Substitutions in a nanobody against a release factor methyltransferase

A histidine on one of the target's helices meets the starting nanobody where CDR1, CDR3 and the framework come together. It belongs to peptide chain release factor N(5)-glutamine methyltransferase from Actinomycetes. All structures and outcomes here are model predictions, and experiments might show something different.

Target sequence: MRSTTQFPWEPVTDRLRAAGCVFAAEEAALLAEVWEIRGPAQTEALIRRRIAGEPLEQVLGWAAFLGLRVRLGSGVFVPRRRTEYLALRAIARSFETPGAQILDLCTGSGAIALAVREHVPDARLIATDSDALALEWARQNLGTDVPLYLGDLYSALPPSLLGTFDVIVANAPYVPTDSIAGMPAEARDFEPTTALDGGSDGLVIHRRILADAARWLRPGGSLLIEISAAQLGTLREAFAAAGLRPHASHDPAREATVLEGTLPGEGSAR

Starting nanobody: QVQLVESGGGLVQAGGSLRLSCAASGSISDALLMGWYRQAPGKQRELVAAILLEEIIIYADSVKGRFTLSRDNAKNTVYLQMNSLKPEDTAVYYCNVLKDNQYWGQGTQVTVSS

Predicted starting complex, target first:
């Protein structure tokens, strides 16, 4: 039902700005969209949640990711803009193999998998996460065509998928434990710690992903992970030790670092 | 809001060339993805070529070596140079720009006759 009362642009923008929202006018425009659909009372409830510090994306029920609206709700990790670079790299790799089989490991609400599906329609996607609440949103975003497995990394997957992936992409938690206190309050207070905490050096989950990646990749397949720039040296060595030929790429504008590791192709000595 | 207008389609004999243009109503310099998709009758829309983050250019296998994607930031325009055209390139070609949303043009018909 549409509202017949005009959205109070300046009052809402002023309230958001006073609460510390850097992009108050842009946020107000999104809330104006809600006002047109749900009216003043429901929109005011959303404004109050935002002012209280809840991430705008959880308040709206979606996050912008590569021009898509990824559905999510309260208590769910909000896809980061820097992770758009990881998704773009996964899309590029998927074009190298027609009908590529892609694993989105640690999919969360399904942002990377959704971006791949929308840009590479012949890709065969599979996604997994240990967060059941996040996977409920991933189901809504990905529909029934993408198999979703609840579990801890690869242990969720049927063994029949061993050696079948052309691309494994992962945005695993990589914030060092001692650095979590310094994160923005929106993340610290409203997202699950398990989606942020990568252990003392931030690499605990990455090492577990790497330990088994070669068994799940097809010959010539690639593992793609997001890391901090400071973690590159350590992880590059670990990739090489695991038999994956490393390649790092960087998006300065997003301060995004992606490490890719390629398993030798058919006919290569192991 | 971004409006996209394609031009440059038409009828061409196999082996010929066409250059598609996509003019945007606003800046495309900050687009995360810009490029071309195509859809033949009864088939799904498929990627033809795209620029990702202004640096990564991808091409569908079927067009590699024959098509070249480029842009002119001053004119807010994306181009697709299509050489060595084949009858299987016949489709409606759509411009796509990915910013805050995914924007599409109305499409331009390309028909390649034998």
């Amino acid at each position: 039902m549409r509202s017949t009362t005009q959205f109070p642009w300046e009052p809402v923008t002023d309230r958001l700005r006073a609460a510390g929202c850097v992009f108050a006018a842009e946020e107000a425009a999104l809330l104006a969209e809600v006002w047109e659909i749900r009216g003043p009372a429901q929109t005011e409830a959303l404004i109050r949640r935002r002012i209280a510090g809840e991430p705008l994306e959880q308040v709206l029920g979606w996050a912008a990711f590569l021009g898509l609206r990824v559905r999510l709700g309260s208590g769910v990790f909000v896809p980061r803009r820097r992770t758009e670079y990881l998704a773009l790299r996964a899309i590029a790799r998927s074009f190298e193999t027609p009908g590529a089989q892609i694993l989105d490991l640690c999919t969360g609400s399904g942002a990377i998998a959704l971006a791949v599906r929308e840009h590479v329609p012949d890709a065969r996607l599979i996604a997994t996460d240990s967060d059941a609440l996040a996977l409920e949103w991933a189901r809504q975003n990905l529909g029934t065509d993408v198999p979703l497995y609840l579990g801890d990394l690869y242990s969720a997957l049927p063994p029949s998928l061993l050696g079948t992936f052309d691309v494994i992409v992962a945005n695993a938690p990589y914030v060092p434990t001692d650095s979590i206190a310094g994160m923005p309050a929106e993340a610290r207070d409203f997202e699950p710690t398990t989606a942020l905490d990568g252990g003392s050096d931030g690499l605990v989950i990455h090492r577990r992903i790497l330990a088994d990646a070669a068994r799940w990749l097809r010959p010539g397949g690639s593992l793609l992970i997001e890391i901090s720039a400071a973690q590159l040296g350590t992880l590059r060595e670990a990739f090489a030790a695991a038999g994956l030929r490393p390649h790092a790429s960087h998006d300065p504008a997003r301060e995004a670092t992606v490490l890719e590791g390629t398993l030798p192709g058919e006919g290569s000595a192991r | 809001q971004v409006q996209l207008v394609e031009s440059g389609g038409g009828l061409v004999q196999a082996g010929g060339s066409l250059r598609l243009s996509c003019a945007a109503s606003g800046s495309i310099s900050d687009a995360l993805l810009m490029g071309w998709y195509r859809q033949a009758p009864g088939k799904q829309r498929e990627l033809v070529a795209a620029i990702l983050l202004e640096e990564i250019i991808i091409y569908a296998d079927s067009v590699k070596g024959r098509f070249t994607l480029s842009r002119d930031n001053a004119k807010n325009t994306v181009y697709l140079q299509m050489n060595s055209l084949k009858p299987e390139d016949t489709a409606v070609y759509y411009c796509n720009v990915l910013k805050d949303n995914q924007y599409w043009g109305q499409g331009t018909q390309v028909t390649v006759s034998s």

Numbering runs sequentially along each chain, without an antibody scheme. Each round modifies the current lead, the best design so far.

Round 1 applies p.Leu32Ile + p.Asp100Leu. In CDR1, Leu32 rests against the target's Leu66 and Arg254, while Asp100 in CDR3 grazes the target's Gly67. In predicted binding, the advantage goes to the current lead. The variant cannot be placed reliably on the target, so its contacts offer no explanation, and neither substitution can be blamed alone.

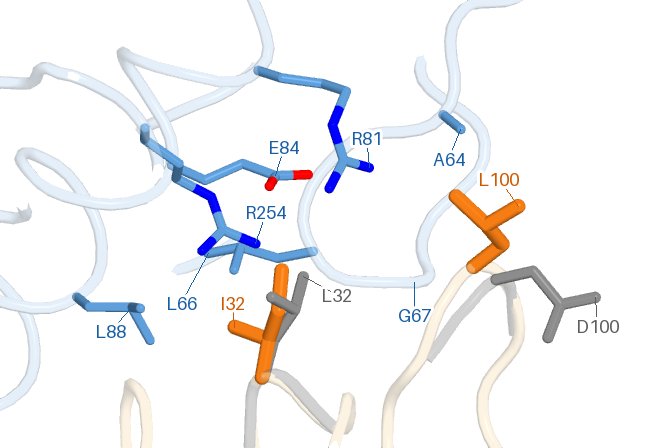
The p.Leu32Ile + p.Asp100Leu variant is laid onto the earlier pose, with old side chains gray, new ones orange and target residues, including Leu66, Gly67 and Arg254, blue. Each close-up shows one of several predicted models, with close polar atoms joined by dashes; the text counts only contacts that most of the models share.

Round 2 tries p.Leu32Phe, replacing the same leucine beside the target's Leu66 and Arg254. With this substitution, binding is expected to go down. No dependable pose emerges, though a rigid aromatic ring may simply be too bulky for this spot.

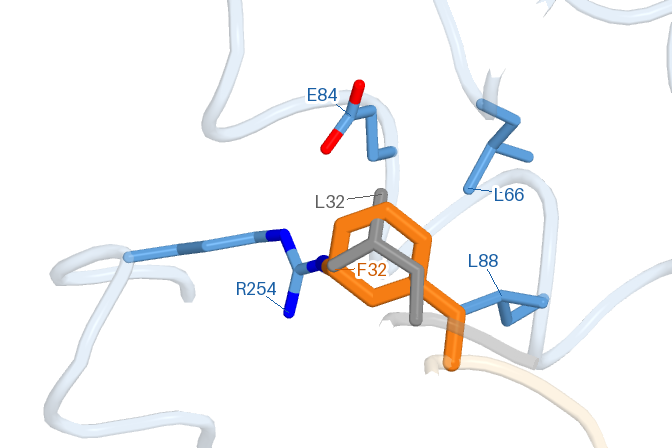
The p.Leu32Phe substitution is shown with target residues Leu66, Glu84, Leu88 and Arg254.

Round 3 makes p.Leu33Thr in CDR1, where the leucine lies against the target's His119. This yields a binder predicted to grip less firmly than the current lead. Its placement is uncertain, but the shorter, more polar threonine may cover the histidine ring less well.

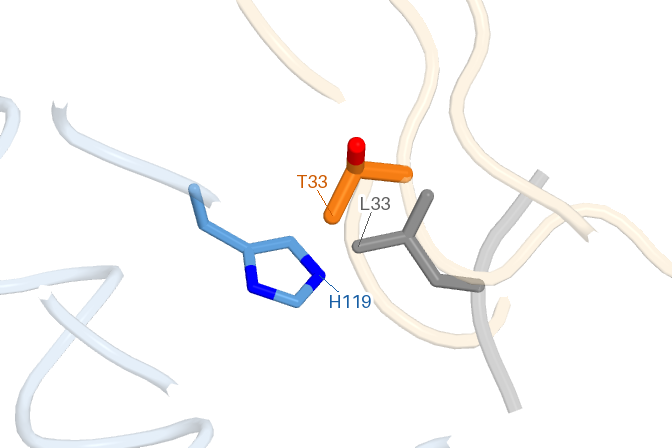
The p.Leu33Thr substitution is shown with the target's His119.

Round 4 combines p.Leu33Asn + p.Asn101Thr. Leu33 contacts the target's His119, and Asn101 in CDR3 just brushes the target's Gly67. Computed binding deteriorates, and again there is no trustworthy pose. The two effects cannot be separated, although both polar replacements of Leu33 are consistent with a preference for a hydrophobic side chain there.

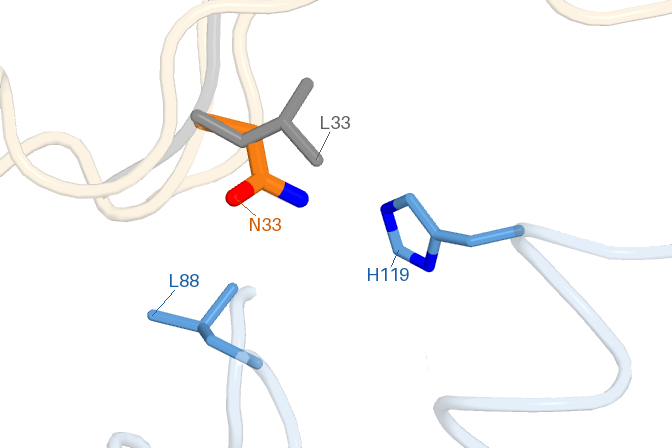
The p.Leu33Asn substitution is laid onto the earlier pose near target residues Leu88 and His119.

Round 5 introduces p.Leu52Ile in CDR2, where the leucine only skims the target's Leu88. The predicted advantage goes to the variant, which becomes the current lead. Ile52 sits against the target's Leu88 and Ala92. Elsewhere, binder Tyr37 gains a hydrogen bond to the target's His119, and binder Gln102 gains packing and a hydrogen bond with the target's Glu118. Isoleucine branches closer to the backbone than leucine, a shape that probably fits this helix better and may help the rest of the binder settle.

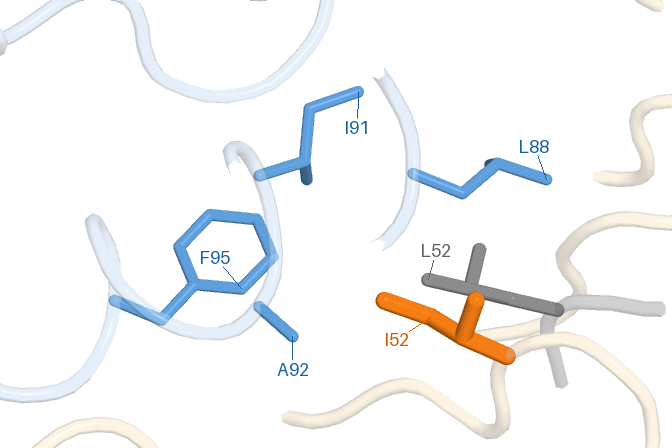
The p.Leu52Ile substitution is shown with target residues Leu88, Ile91, Ala92 and Phe95.

Round 6 tests p.Leu32Asp. In the current lead, Leu32 leans on the target's Arg254. With aspartate there, binding is expected to go up, and the substitution is kept. Asp32 forms a salt bridge with Arg254 and touches the target's Leu88, although binder Tyr37 and Gln102 lose their packing on the target's His119 and Glu118, respectively. Pairing with the arginine's charge seems to be worth more than laying a hydrophobic group against it.

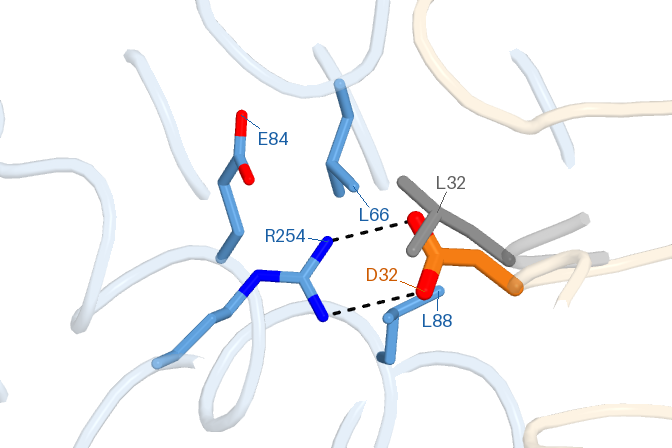
The p.Leu32Asp substitution is shown with target residues Leu66, Glu84, Leu88 and Arg254.

Round 7 applies p.Met34Leu + p.Ile58Lys. Met34 in CDR1 has no consistent target contact, while Ile58 in CDR2 rests on the target's Phe95. The resulting binder is predicted to grip more firmly, and both substitutions carry forward. Lys58 lies along the target's Ala92 and Phe95 and forms a salt bridge with its Glu96. The packing lost in the previous round returns, and binder Arg45 gains a hydrogen bond to the backbone of the target's Glu118. Lysine plausibly suits this spot because it offers both a hydrocarbon stem and a charged tip. Leu34 makes no steady contact, but an indirect contribution cannot be excluded.

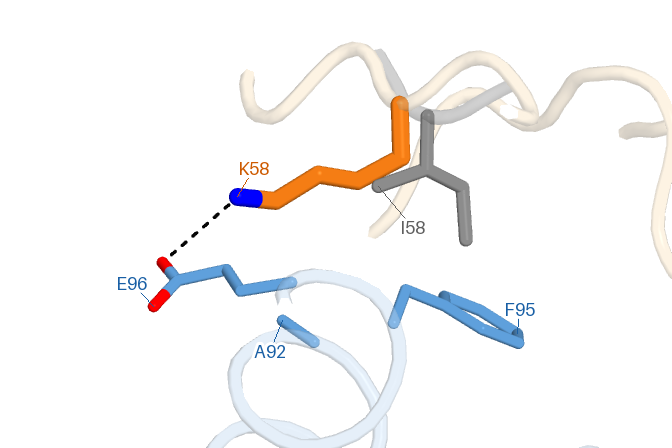
The p.Ile58Lys substitution is shown with target residues Ala92, Phe95 and Glu96.

Round 8 pairs p.Leu53Pro + p.Leu98Arg. Leu53 in CDR2 nestles against the target's Tyr85 and Leu88, and Leu98 in CDR3 against its Leu66. In predicted binding, the current lead holds a large advantage. The variant has no reliable pose. Proline may distort CDR2, and arginine brings charge to a hydrophobic contact, but this round cannot apportion the damage.

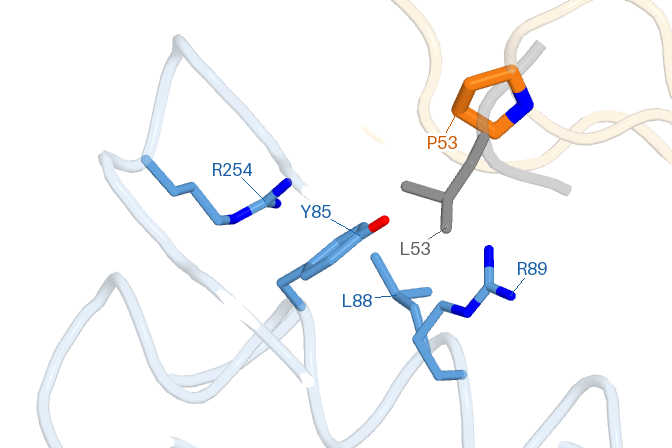
The p.Leu53Pro substitution is laid onto the earlier pose near target residues Tyr85, Leu88, Arg89 and Arg254.

Round 9 makes p.Asp30Gly + p.Asp100Gly, in CDR1 and CDR3. Neither aspartate steadily touches the target in the current lead. With both replaced, binding is expected to rise, and the pair is kept. Gly100 grazes the target's Gly67 and Gly30 has no lasting contact, so the contacts do not explain the gain. Less negative charge or greater backbone freedom might contribute.

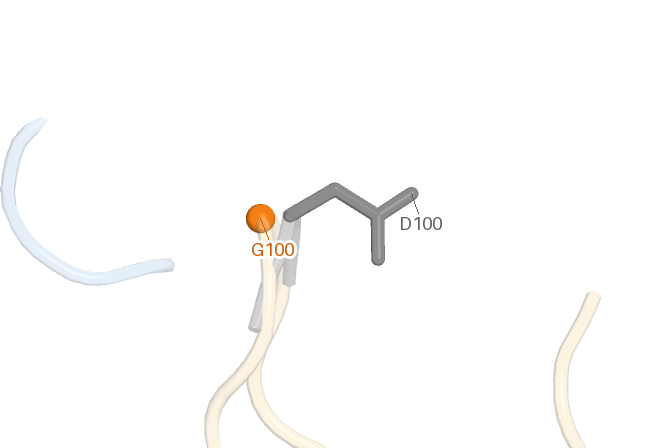
The p.Asp100Gly substitution is shown with no target residue close enough to be drawn.

Round 10 tries p.Asp32Asn. The aspartate touches the target's Leu88 and pairs with its Arg254, while also lying near its similarly charged Glu84. The substitution yields a binder predicted to hold less firmly than the current lead. Asn32 keeps the Leu88 contact but trades the salt bridge for a hydrogen bond. Since the two side chains are nearly the same shape, charge is the likely difference: attraction to Arg254 appears to outweigh repulsion from Glu84.

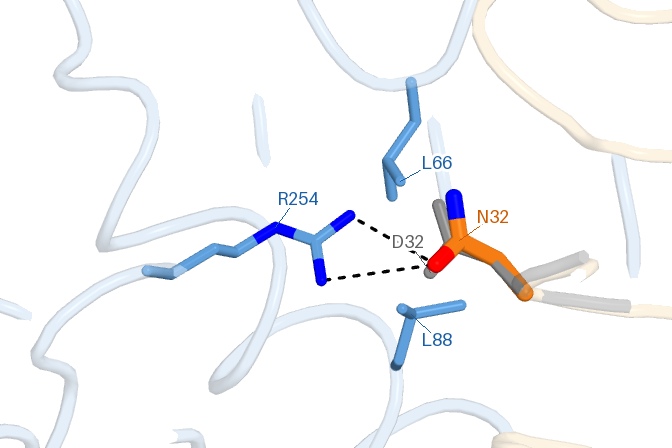
The p.Asp32Asn substitution is shown with target residues Leu66, Leu88 and Arg254.

Round 11 tests p.Gln102Ser in CDR3. The glutamine hydrogen-bonds to the target's Glu118 and His119 and lies against the former. Computed binding holds steady, and the current lead stays. Ser102 only brushes the target's Gly67, Glu118 and His119. The glutamine's hydrogen bonds therefore seem to bring little net benefit, perhaps because they compete with water and restrain a flexible side chain.

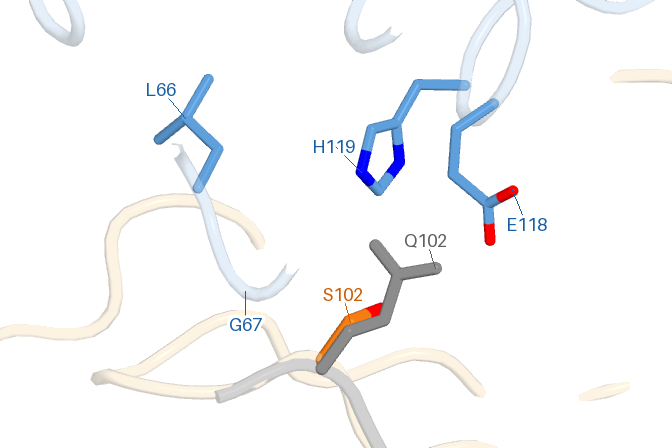
The p.Gln102Ser substitution is shown with target residues Leu66, Gly67, Glu118 and His119.

Round 12 applies p.Leu98Arg alone, replacing the leucine that rests on the target's Leu66. The predicted advantage lies with the current lead, by a wide margin. Arg98 contacts the target's Leu66 and His119, hydrogen-bonding to the former's backbone and to the latter. However, binder Gln44 loses its packing and backbone hydrogen bond at the target's Pro121, and binder Ile52 loses its packing on the target's Leu88. Accommodating a long, charged side chain may cost hydration and shift the binder, so new local bonds can accompany an overall loss.

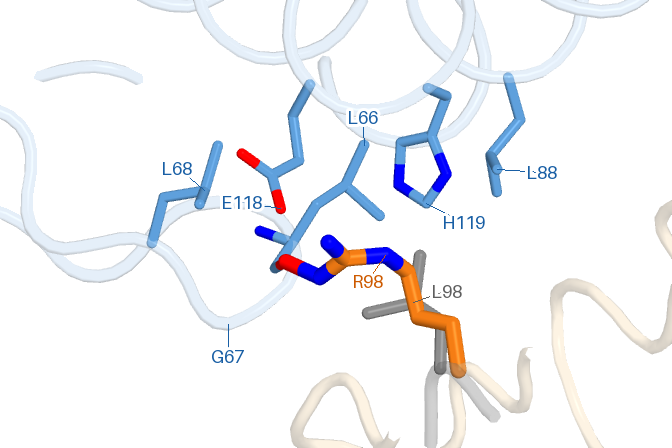
The p.Leu98Arg substitution is shown with target residues including Leu66, Gly67, Glu118 and His119.

Round 13 combines p.Asp32Asn + p.Leu53Ala. Asp32 pairs with the target's Arg254, Leu53 covers its Tyr85, and both touch its Leu88. With these substitutions, binding is expected to fall sharply. Asn32 hydrogen-bonds to Arg254 and contacts the target's Leu66 and Leu88, while Ala53 hardly reaches Tyr85 and Leu88. Binder Glu55 gains a hydrogen bond to Tyr85 and a salt bridge with the target's Arg89, but binder Gln44 loses its hydrogen bond to the target's Pro121. The drop exceeds that of p.Asp32Asn alone, suggesting that the hydrophobic bulk of Leu53 matters.

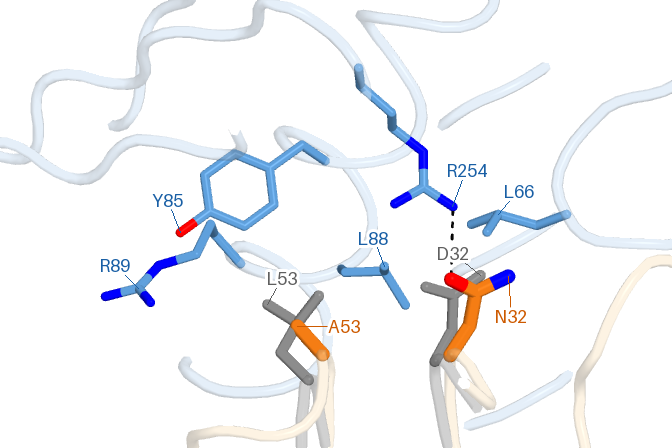
The p.Asp32Asn + p.Leu53Ala pair is shown with target residues Leu66, Tyr85, Leu88, Arg89 and Arg254.

Round 14 makes p.Ser29Ala + p.Gln102Asn. Ser29 in CDR1 has no steady contact, while Gln102 hydrogen-bonds to the target's Glu118 and His119. This yields a binder predicted to grip more firmly, and both substitutions are kept. Ala29 likewise has no steady contact. Asn102 retains a hydrogen bond to Glu118 and settles against the target's Gly67, while binder Ile52 loses its packing on the target's Leu88. The shorter amide may fit more snugly, but neither substitution can take sole credit.

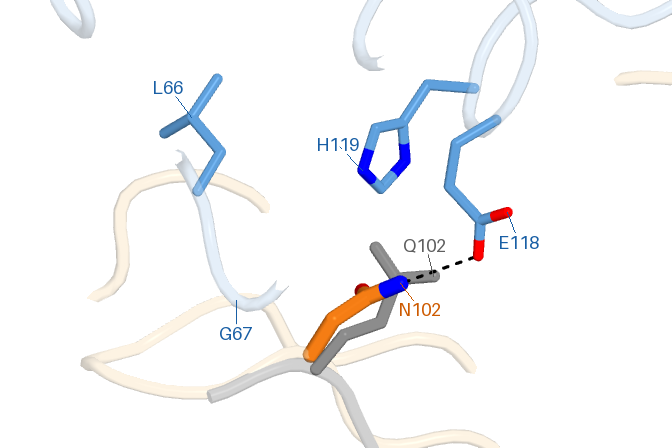
The p.Gln102Asn substitution is shown with target residues Leu66, Gly67, Glu118 and His119.

The best design overall carries p.Ser29Ala + p.Asp30Gly + p.Leu32Asp + p.Met34Leu + p.Leu52Ile + p.Ile58Lys + p.Asp100Gly + p.Gln102Asn. It is predicted to bind far better than the starting nanobody, and its interface is modelled with confidence.

Final nanobody: QVQLVESGGGLVQAGGSLRLSCAASGSIAGADLLGWYRQAPGKQRELVAAIILEEIIKYADSVKGRFTLSRDNAKNTVYLQMNSLKPEDTAVYYCNVLKGNNYWGQGTQVTVSS

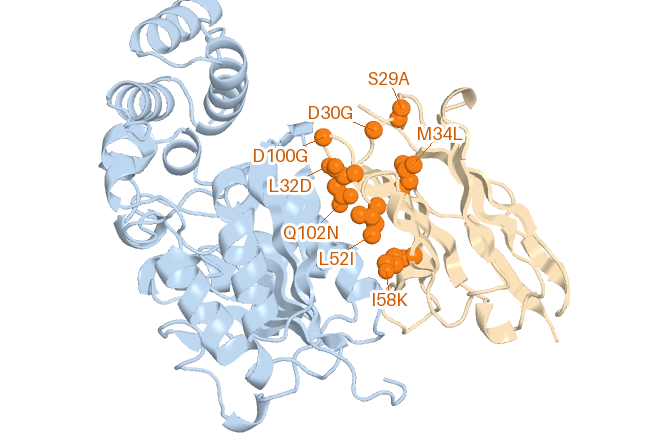
The final complex is shown with the target pale blue, the binder pale orange and side chains that differ from the start as orange spheres.

Against this target, the predictions favor hydrophobic contacts flanked by complementary charges. The hydrophobic set comprises binder Leu33 on target His119, Ile52 on Ala92 and Phe95, Leu53 on Tyr85 and Leu88, and Leu98 on Leu66. The favored charges are aspartate at binder position 32, facing the target's Arg254, and probably lysine at 58, facing its Glu96. Binder framework residues Tyr37, Gln44, Leu47 and Trp104 also make contact, though their roles are untested. Position 102 accepts several neutral polar side chains, with asparagine in the best design. The predictions argue against isoleucine, phenylalanine or loss of charge at 32, small polar residues at 33, alanine or proline at 53, and arginine at 98, with less certainty for substitutions seen only in pairs.